The starting design was a 66-residue minibinder directed at the ganglioside GM2 activator of Polypedilum vanderplanki. It lay with its N-terminal segment alongside a target loop and its first helix against mostly hydrophobic side chains. Every binding effect and structure described here was predicted by computation, not measured.

Target sequence: MLLHLLLLILFSLNLASPDGIFQSSGSGQHFEVSVDHFEILYEDKSLSEWIIKIRRVNKTRAIFGKVLVHVPYGNDYKVGLKVLKKQGGEYRYLPYRFPNTPFCDAAATDKYIYPEIVKNSDLPDDMKKNCPLEIGNYTLNGIIPNTENAPKIILPSGEYSAEVSFYNSEDKITSTFRFYATIINV

Starting binder: PIFIEFEVRNEQDYELAKEFINIVFAALKADPGLSGLSDGELDRIKDAYFADIRRQREEARERARQ

Modelled complex:
Amino acid sequence: MLLHLLLLILFSLNLASPDGIFQSSGSGQHFEVSVDHFEILYEDKSLSEWIIKIRRVNKTRAIFGKVLVHVPYGNDYKVGLKVLKKQGGEYRYLPYRFPNTPFCDAAATDKYIYPEIVKNSDLPDDMKKNCPLEIGNYTLNGIIPNTENAPKIILPSGEYSAEVSFYNSEDKITSTFRFYATIINV
Amino acid sequence: PIFIEFEVRNEQDYELAKEFINIVFAALKADPGLSGLSDGELDRIKDAYFADIRRQREEARERARQ
């Protein structure tokens, strides 16, 4: 449970609604997250291909694209997360990371990021029951970071990057992606 | 349990890790529903994180002397 909360602090900043009305007062929820762009640092295209575009939707930006899965992704793959912050014109690694976690377990236990992904895609909604992620072409149709359920954590305003890495069963990196976002405490 | 890993390679990393730990644990104490842990359990976990980043700081200092 604590790991899921900390994992979400850096990107979705989810906050549980106290009365069933989203951000009933907006107290402590005066920040915005805007996705800026996406970058592939490394990708073994024989395993998967990520074709991502960031597009404007109304007053915000959303994640669109396709994920081509060429082999089943089960718990024999792990996913890890590192965070960077732009300082002095360059992105630099922050000294914390989320440990490499088996893929289906990470997706099944994530209360904040994966539910928003499923809401706007054809990815499975229950990775515990739908493990492994089967071979296929999956479509992302406007994923928007949701801050309504974010914990009341005050992060400094700034430009951040989420660096997501996948690892095979031998702990070798098979892909690395970066999502870039801006956090503004309003 | 280890759910966040710290990598402290220099003095700046140590200061950033310390700041992050303080911010996160202050938030967890202010909203007990986030973790479901008591203040005592949170204090023990926080102290374990501080011990770890202090150890890494000393290791980084040793590497820098070479």
């Amino acid at each position: 449970m604590l790991l899921h909360l900390l994992l979400l602090i850096l990107f979705s900043l989810n906050l549980a609604s106290p009365d069933g009305i989203f951000q009933s007062s907006g107290s402590g929820q005066h920040f915005e997250v805007s996705v800026d762009h996406f970058e592939i640092l490394y990708e073994d295209k024989s395993l998967s291909e990520w074709i991502i575009k960031i597009r404007r939707v109304n007053k915000t930006r959303a994640i669109f694209g396709k994920v081509l899965v060429h082999v089943p992704y089960g718990n024999d793959y792990k996913v890890g997360l590192k965070v960077l912050k732009k300082q002095g014109g360059e992105y630099r690694y922050l000294p914390y990371r989320f440990p490499n976690t088996p893929f289906c377990d990470a997706a099944a236990t994530d209360k904040y990021i994966y539910p928003e992904i499923v809401k706007n895609s054809d990815l499975p909604d229950d990775m515990k029951k739908n493990c492994p992620l089967e071979i296929g072409n999956y479509t992302l149709n406007g994923i928007i970071p949701n801050t309504e359920n974010a914990p009341k954590i005050i992060l400094p305003s700034g430009e951040y990057s989420a660096e997501v890495s996948f690892y095979n069963s031998e702990d070798k990196i098979t892909s690395t992606f970066r999502f870039y976002a801006t956090i503004i405490n309003v | 349990p280890i759910f966040i890993e710290f990598e402290v390679r220099n003095e700046q990393d140590y200061e950033l890790a310390k700041e992050f730990i303080n911010i996160v644990f202050a938030a967890l104490k202010a909203d007990p529903g986030l973790s479901g842990l008591s203040d005592g359990e949170l204090d023990r976990i926080k102290d374990a994180y501080f011990a770890d980043i202090r150890r890494q700081r000393e290791e980084a200092r040793e590497r820098a002397r070479q």

Binder Glu5 and Glu7 formed backbone hydrogen bonds with target Arg97 and Pro95, respectively, while the first helix rested on target Pro95, Tyr96 and Ile153. All swaps were made in the binder, each on the best design so far, called the parent sequence.

## Variant 1

Phenylalanine 20 to tyrosine was paired with leucine 34 to phenylalanine; the old residues touched target Tyr96 and Pro151, respectively. The pair rendered the binder less potent in predicted binding. Tyr20 stayed on target Tyr96, but Phe34 found no stable partner and the binder moved. Either the added hydroxyl or the lost proline contact could have been responsible.

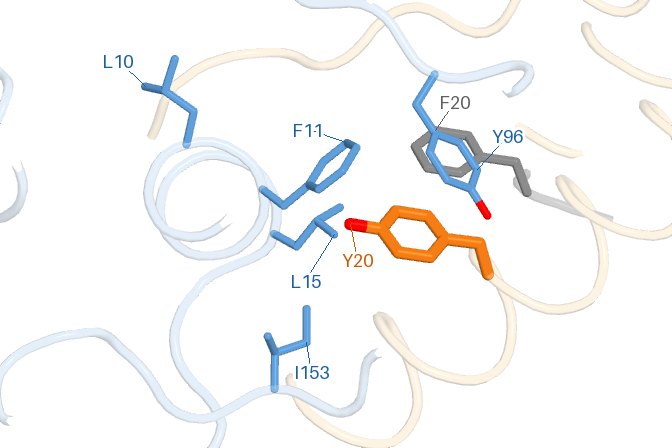
Phenylalanine 20 to tyrosine near target Tyr96 and Ile153, with the old side chain gray, the new one orange and target residues blue. Each close-up shows one of several predicted models, with close polar atoms joined by dashes; some don't hold up in repeat predictions, and the text doesn't count them.

## Variant 2

Glutamate 5 to valine and glutamate 7 to asparagine altered both backbone-bonded positions; Glu5 also packed against target Pro99 and formed a salt bridge with Arg97. Their effect was to reduce predicted binding. The backbone bonds survived in a shifted pose, but the salt bridge disappeared. Removing both acids near an arginine was plausibly unfavorable.

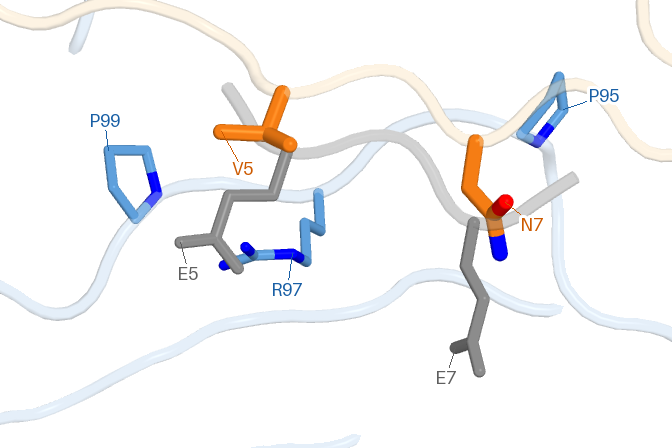
Glutamate 5 to valine and glutamate 7 to asparagine beside target Pro95, Arg97 and Pro99.

## Variant 3

Alanine 27 to phenylalanine enlarged a residue that lay against target Ile153. The binder ended up binding worse in the model. The ring met target Pro151 instead, while binder Val24 and Leu34 lost their contacts, suggesting that this parent could not accommodate it without displacement.

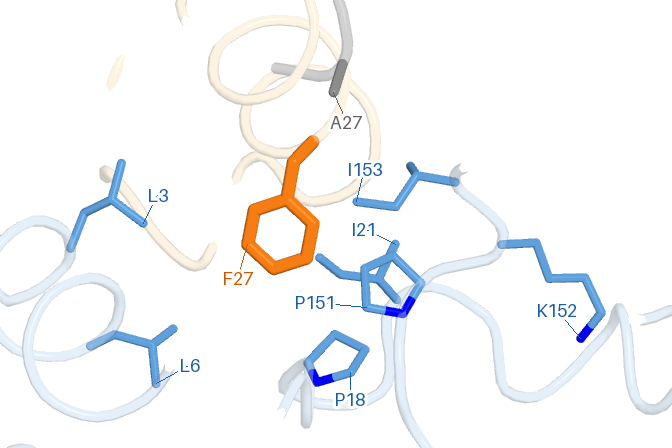
Alanine 27 to phenylalanine near target Pro151 and Ile153.

## Variant 4

Glutamate 5 to valine again removed the acid facing target Arg97, now with isoleucine 23 to valine, at a position grazing target Ile153 and Ile154. These swaps yielded a binder predicted to be equivalent to the parent sequence. Val5 kept the backbone bond, Val23 still brushed target Ile153, and binder Glu7 took over the salt bridge, which may have compensated.

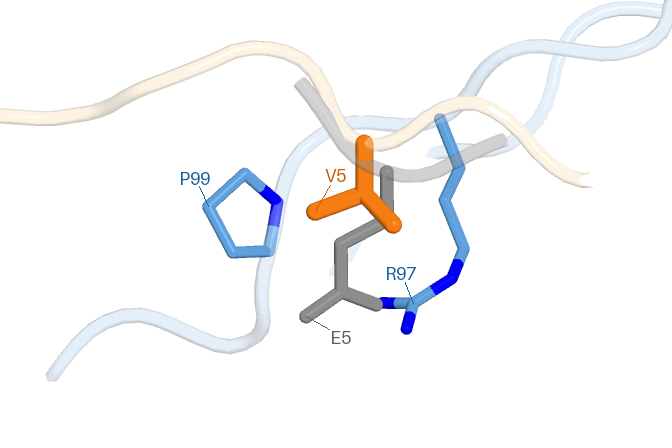
Glutamate 5 to valine beside target Arg97 and Pro99.

## Variant 5

Isoleucine 2 to serine changed a residue with no lasting target contact, and isoleucine 4 to lysine one that skimmed target Tyr96 through Pro99. They rendered the binder far less potent in the prediction, and no reliable pose emerged. A positive charge near target Arg97 and Phe98, or the loss of hydrophobic bulk, may have unsettled this segment.

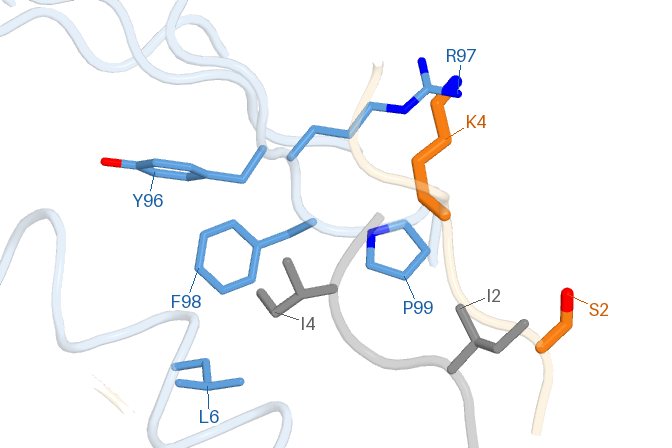
Isoleucine 2 to serine and isoleucine 4 to lysine, overlaid on the earlier pose near target Tyr96 through Pro99.

## Variant 6

Glutamate 5 to aspartate shortened the partner of target Arg97, and aspartate 13 to phenylalanine replaced a residue resting on target Pro95. Predicted binding was greatly reduced. The binder could not be placed with confidence, so crowding by the new ring remained only a conjecture.

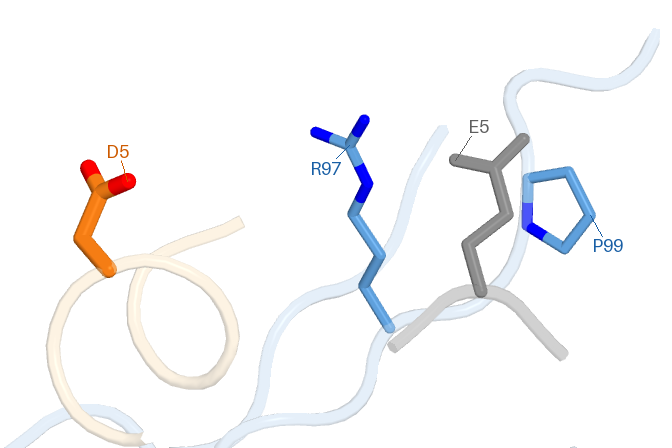
Glutamate 5 to aspartate, overlaid on the earlier pose beside target Arg97 and Pro99.

## Variant 7

Phenylalanine 6 to valine was combined with alanine 27 to phenylalanine; the old residues lay on target Tyr96 and Ile153, respectively. The binder ended up with better predicted binding, and this variant became the parent sequence. Val6 only grazed the target, but the repositioned binder set Phe27 among target Leu5, Leu8, Tyr112, Pro151 and Ile153. Since Phe27 alone had been unfavorable, shrinking residue 6 probably let the ring reach this hydrophobic cluster.

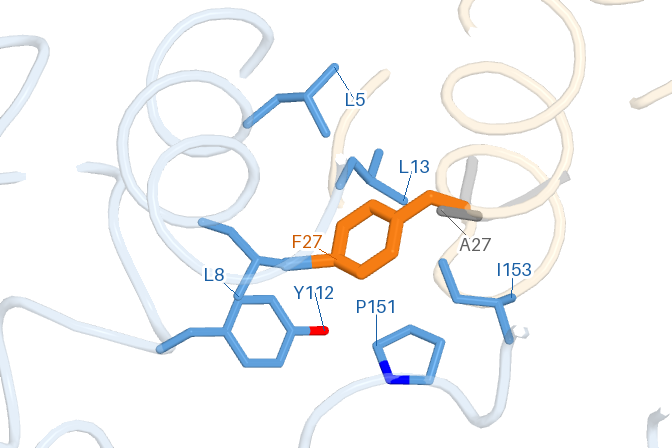
Alanine 27 to phenylalanine near target Leu5, Leu8, Tyr112, Pro151 and Ile153, with the old binder overlaid on the new pose.

## Variant 8

Valine 6 to leucine lengthened a side chain that lightly touched target Pro95 and Tyr96. It yielded a much looser predicted binder, without a dependable pose. This supported the idea that the new arrangement left little room at position 6.

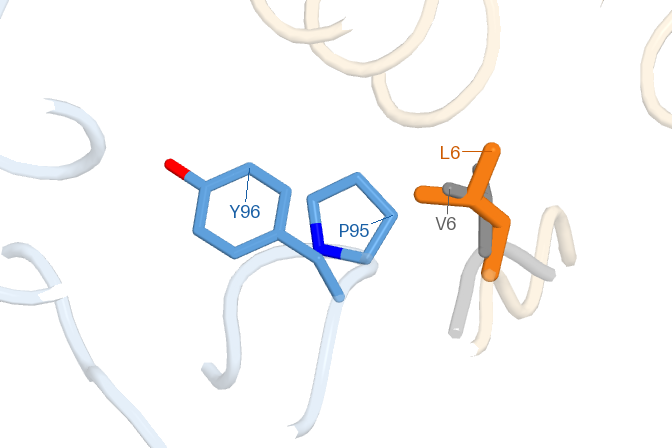
Valine 6 to leucine beside target Pro95 and Tyr96.

## Variant 9

Serine 35 to isoleucine changed a loop residue in faint contact with target Met1. It rendered the binder less potent in the model. Ile35 made no persistent contact, which explained little; a bulky, branched residue may have suited the binder's loop poorly.

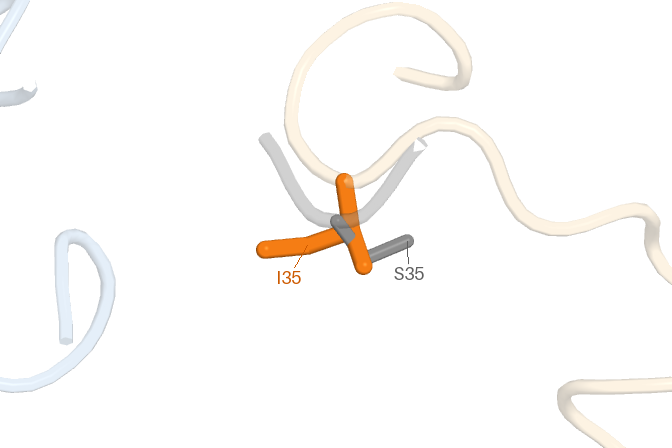
Serine 35 to isoleucine, with no target residue near enough to draw.

## Variant 10

Glutamate 7 to aspartate shortened the residue backbone-bonded to target Pro95, and arginine 54 to glutamate reversed a second-helix charge without steady target contact. Together they reduced predicted binding. The backbone bond held, binder Ile23 gained target Pro156, and binder Leu28 left target Leu5. These changes offered no clear explanation.

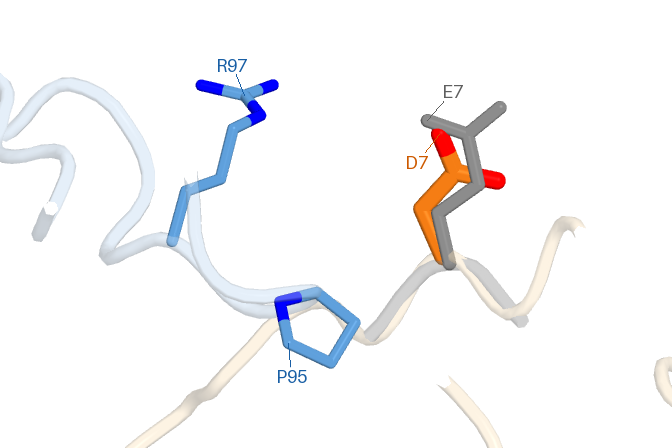
Glutamate 7 to aspartate beside target Pro95 and Arg97.

## Variant 11

Phenylalanine 20 to alanine removed a ring that packed against target Tyr96 and Phe98. The binder ended up binding better in the prediction, and the swap was carried forward. Ala20 still touched target Tyr96, and binder Ile2 reached target Pro99, although contacts with target Leu2 and Leu5 lapsed. The ring had perhaps hindered the helix from settling.

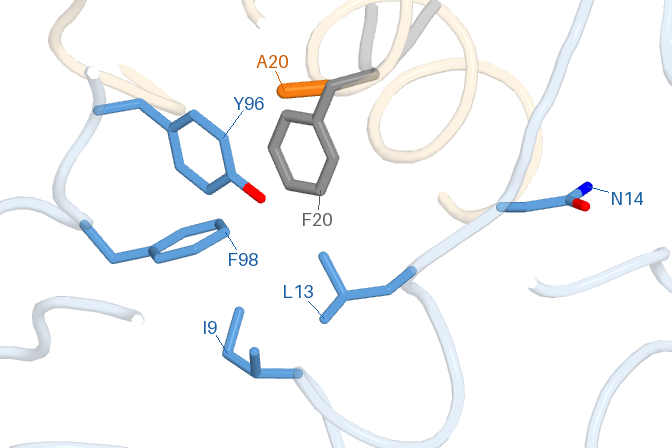
Phenylalanine 20 to alanine near target Tyr96 and Phe98.

## Variant 12

Glutamate 5 to aspartate, facing target Arg97 and Pro99, accompanied glutamate 19 to asparagine, at a position brushing target Pro156. The swaps yielded a looser predicted binder. Asp5 preserved the salt bridge and backbone bond but lost target Pro99, and Asn19 had no regular partner. Shorter reach at either position could have mattered.

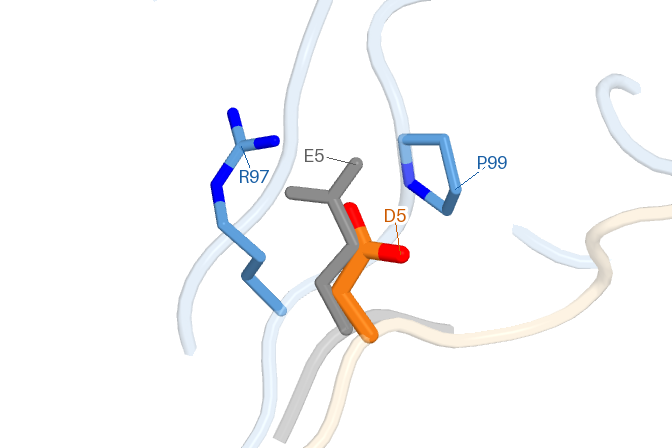
Glutamate 5 to aspartate beside target Arg97 and Pro99.

## Variant 13

Glutamate 19 to lysine reversed the charge near target Pro156, while phenylalanine 27 to isoleucine replaced the ring against target Tyr112 and Pro151. They rendered the binder far less potent in predicted binding. In the altered pose, Lys19 met target Ala16 and Ser17, and Ile27 touched target Leu6 and Pro151. Losing the aromatic contact with target Tyr112 was one likely cause, though the charge reversal could also have contributed.

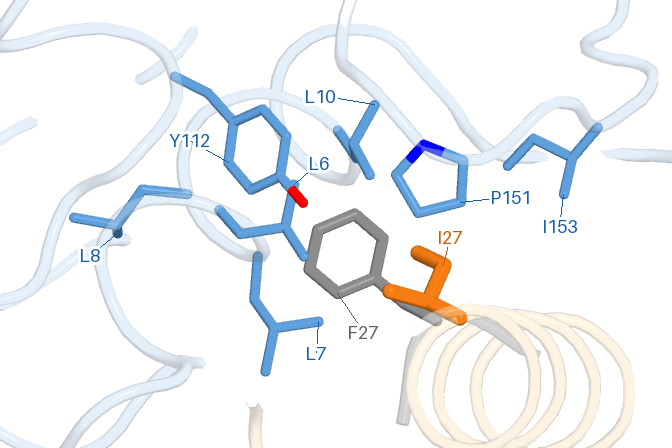
Phenylalanine 27 to isoleucine near target Leu6, Tyr112 and Pro151.

## Variant 14

Isoleucine 4 to leucine and leucine 16 to aspartate changed residues lying on target Tyr96 and Phe98, and on target Leu94 and Pro95, respectively. Their effect was to improve predicted binding, and both entered the parent sequence. The pose adjusted, with Leu4 retaining target Phe98 and Asp16 keeping both old partners. No new contact explained the gain, and neither swap could be credited alone.

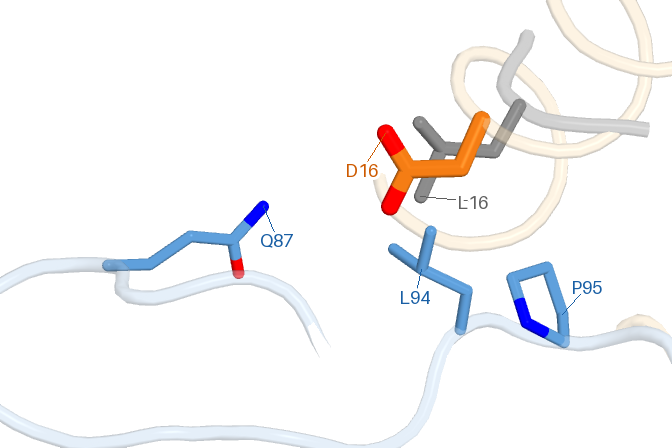
Leucine 16 to aspartate near target Gln87, Leu94 and Pro95.

## Variant 15

Alanine 26 to threonine altered a residue grazing target Ile153, and phenylalanine 27 to aspartate replaced the ring in the hydrophobic cluster. The binder ended up binding far worse in the model, with no trustworthy pose. Burying a carboxylate among nonpolar side chains would be costly, although Thr26 was not tested separately.

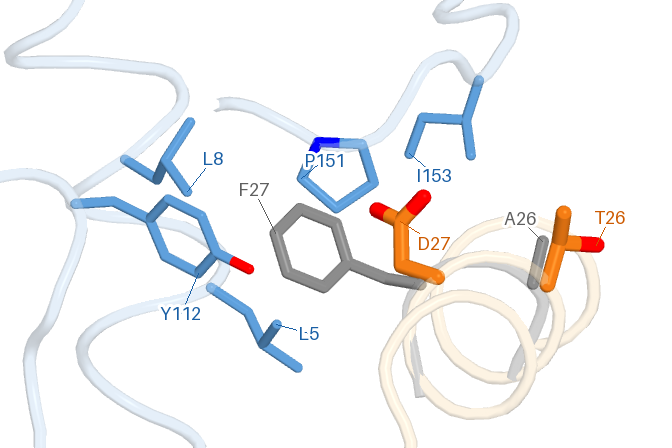
Alanine 26 to threonine and phenylalanine 27 to aspartate, overlaid on the earlier pose near target Tyr112, Pro151 and Ile153.

## Variant 16

Glutamate 7 to aspartate, at the backbone bond to target Pro95, was paired with alanine 20 to isoleucine, against target Tyr96. This yielded a predicted binder comparable to the parent sequence, which was retained. Asp7 kept the bond and Ile20 added target Phe98. Position 20 apparently tolerated moderate aliphatic bulk, unless the two effects cancelled.

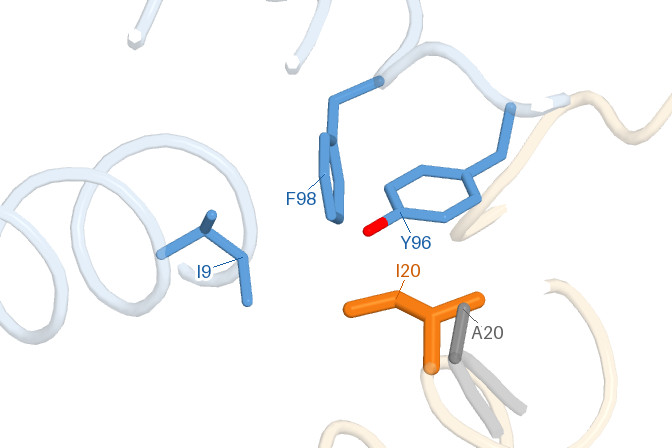
Alanine 20 to isoleucine near target Ile9, Tyr96 and Phe98.

## Variant 17

Aspartate 13 to serine and serine 35 to aspartate changed residues resting on target Pro95 and skimming target Met1, respectively. They rendered the binder much less potent in the prediction. Ser13 stayed on the proline, Asp35 had no lasting contact, and binder Asp16 lost target Leu94. These modest changes did not account for so large a decline.

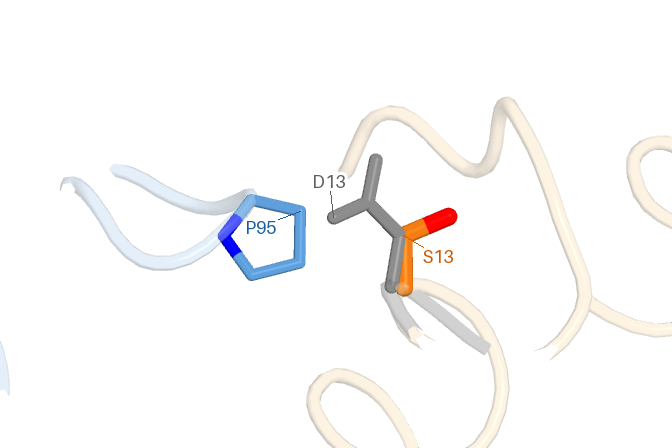
Aspartate 13 to serine beside target Pro95.

## Variant 18

Valine 6 to isoleucine enlarged the residue grazing target Pro95 and Tyr96, and phenylalanine 27 to histidine changed the ring in the hydrophobic cluster. Predicted binding was reduced. Ile6 touched the same residues lightly, while His27 gained target Phe11 but lost Leu5 and Tyr112. A smaller, more polar ring probably filled the site less well, though added bulk at position 6 may have contributed.

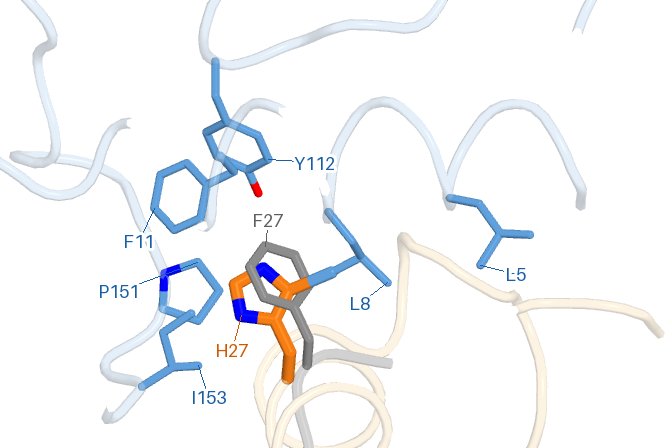
Phenylalanine 27 to histidine near target Leu5, Leu8, Phe11, Tyr112, Pro151 and Ile153.

## The resulting interface

Variant 14 was the best design overall, with a confidently modelled interface and far better predicted binding than the start. It carried isoleucine 4 to leucine, phenylalanine 6 to valine, leucine 16 to aspartate, phenylalanine 20 to alanine and alanine 27 to phenylalanine.

Final binder: PIFLEVEVRNEQDYEDAKEAINIVFAFLKADPGLSGLSDGELDRIKDAYFADIRRQREEARERARQ

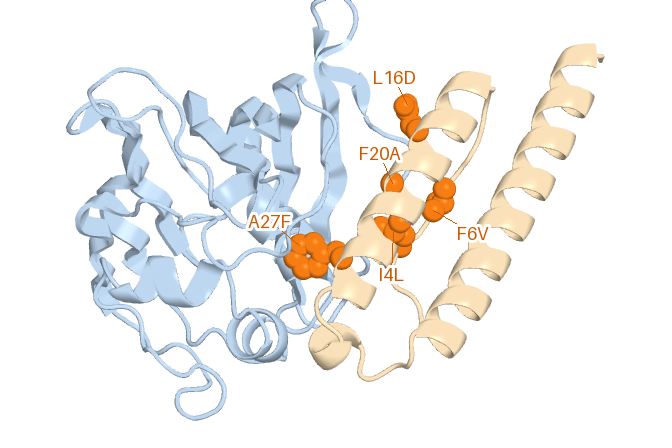
The final complex, with the target pale blue, the binder pale orange and side chains differing from the start as orange spheres.

The predictions favored a binder that held two regions of the target. At the loop from target Leu94 to Pro99, they favored backbone bonds from binder positions 5 and 7, an acid to meet target Arg97, a hydrophobic residue at position 4 against target Phe98, and aspartates at 13 and 16 over target Pro95. At the cluster of target Leu5, Leu8, Tyr112, Pro151 and Ile153, they favored phenylalanine at position 27, provided position 6 was a compact valine. Binder Ile23 packed nearby on target Leu155 and Pro156, and binder Asp31 added a salt bridge to target Lys111 and a hydrogen bond to Tyr112.

The predictions disfavored extra bulk at position 6, a ring rather than an aliphatic residue at 20, and isoleucine in place of Ser35. On evidence from paired swaps only, they also argued against lysine at 4 and against replacing Asp13, Glu19 or Phe27.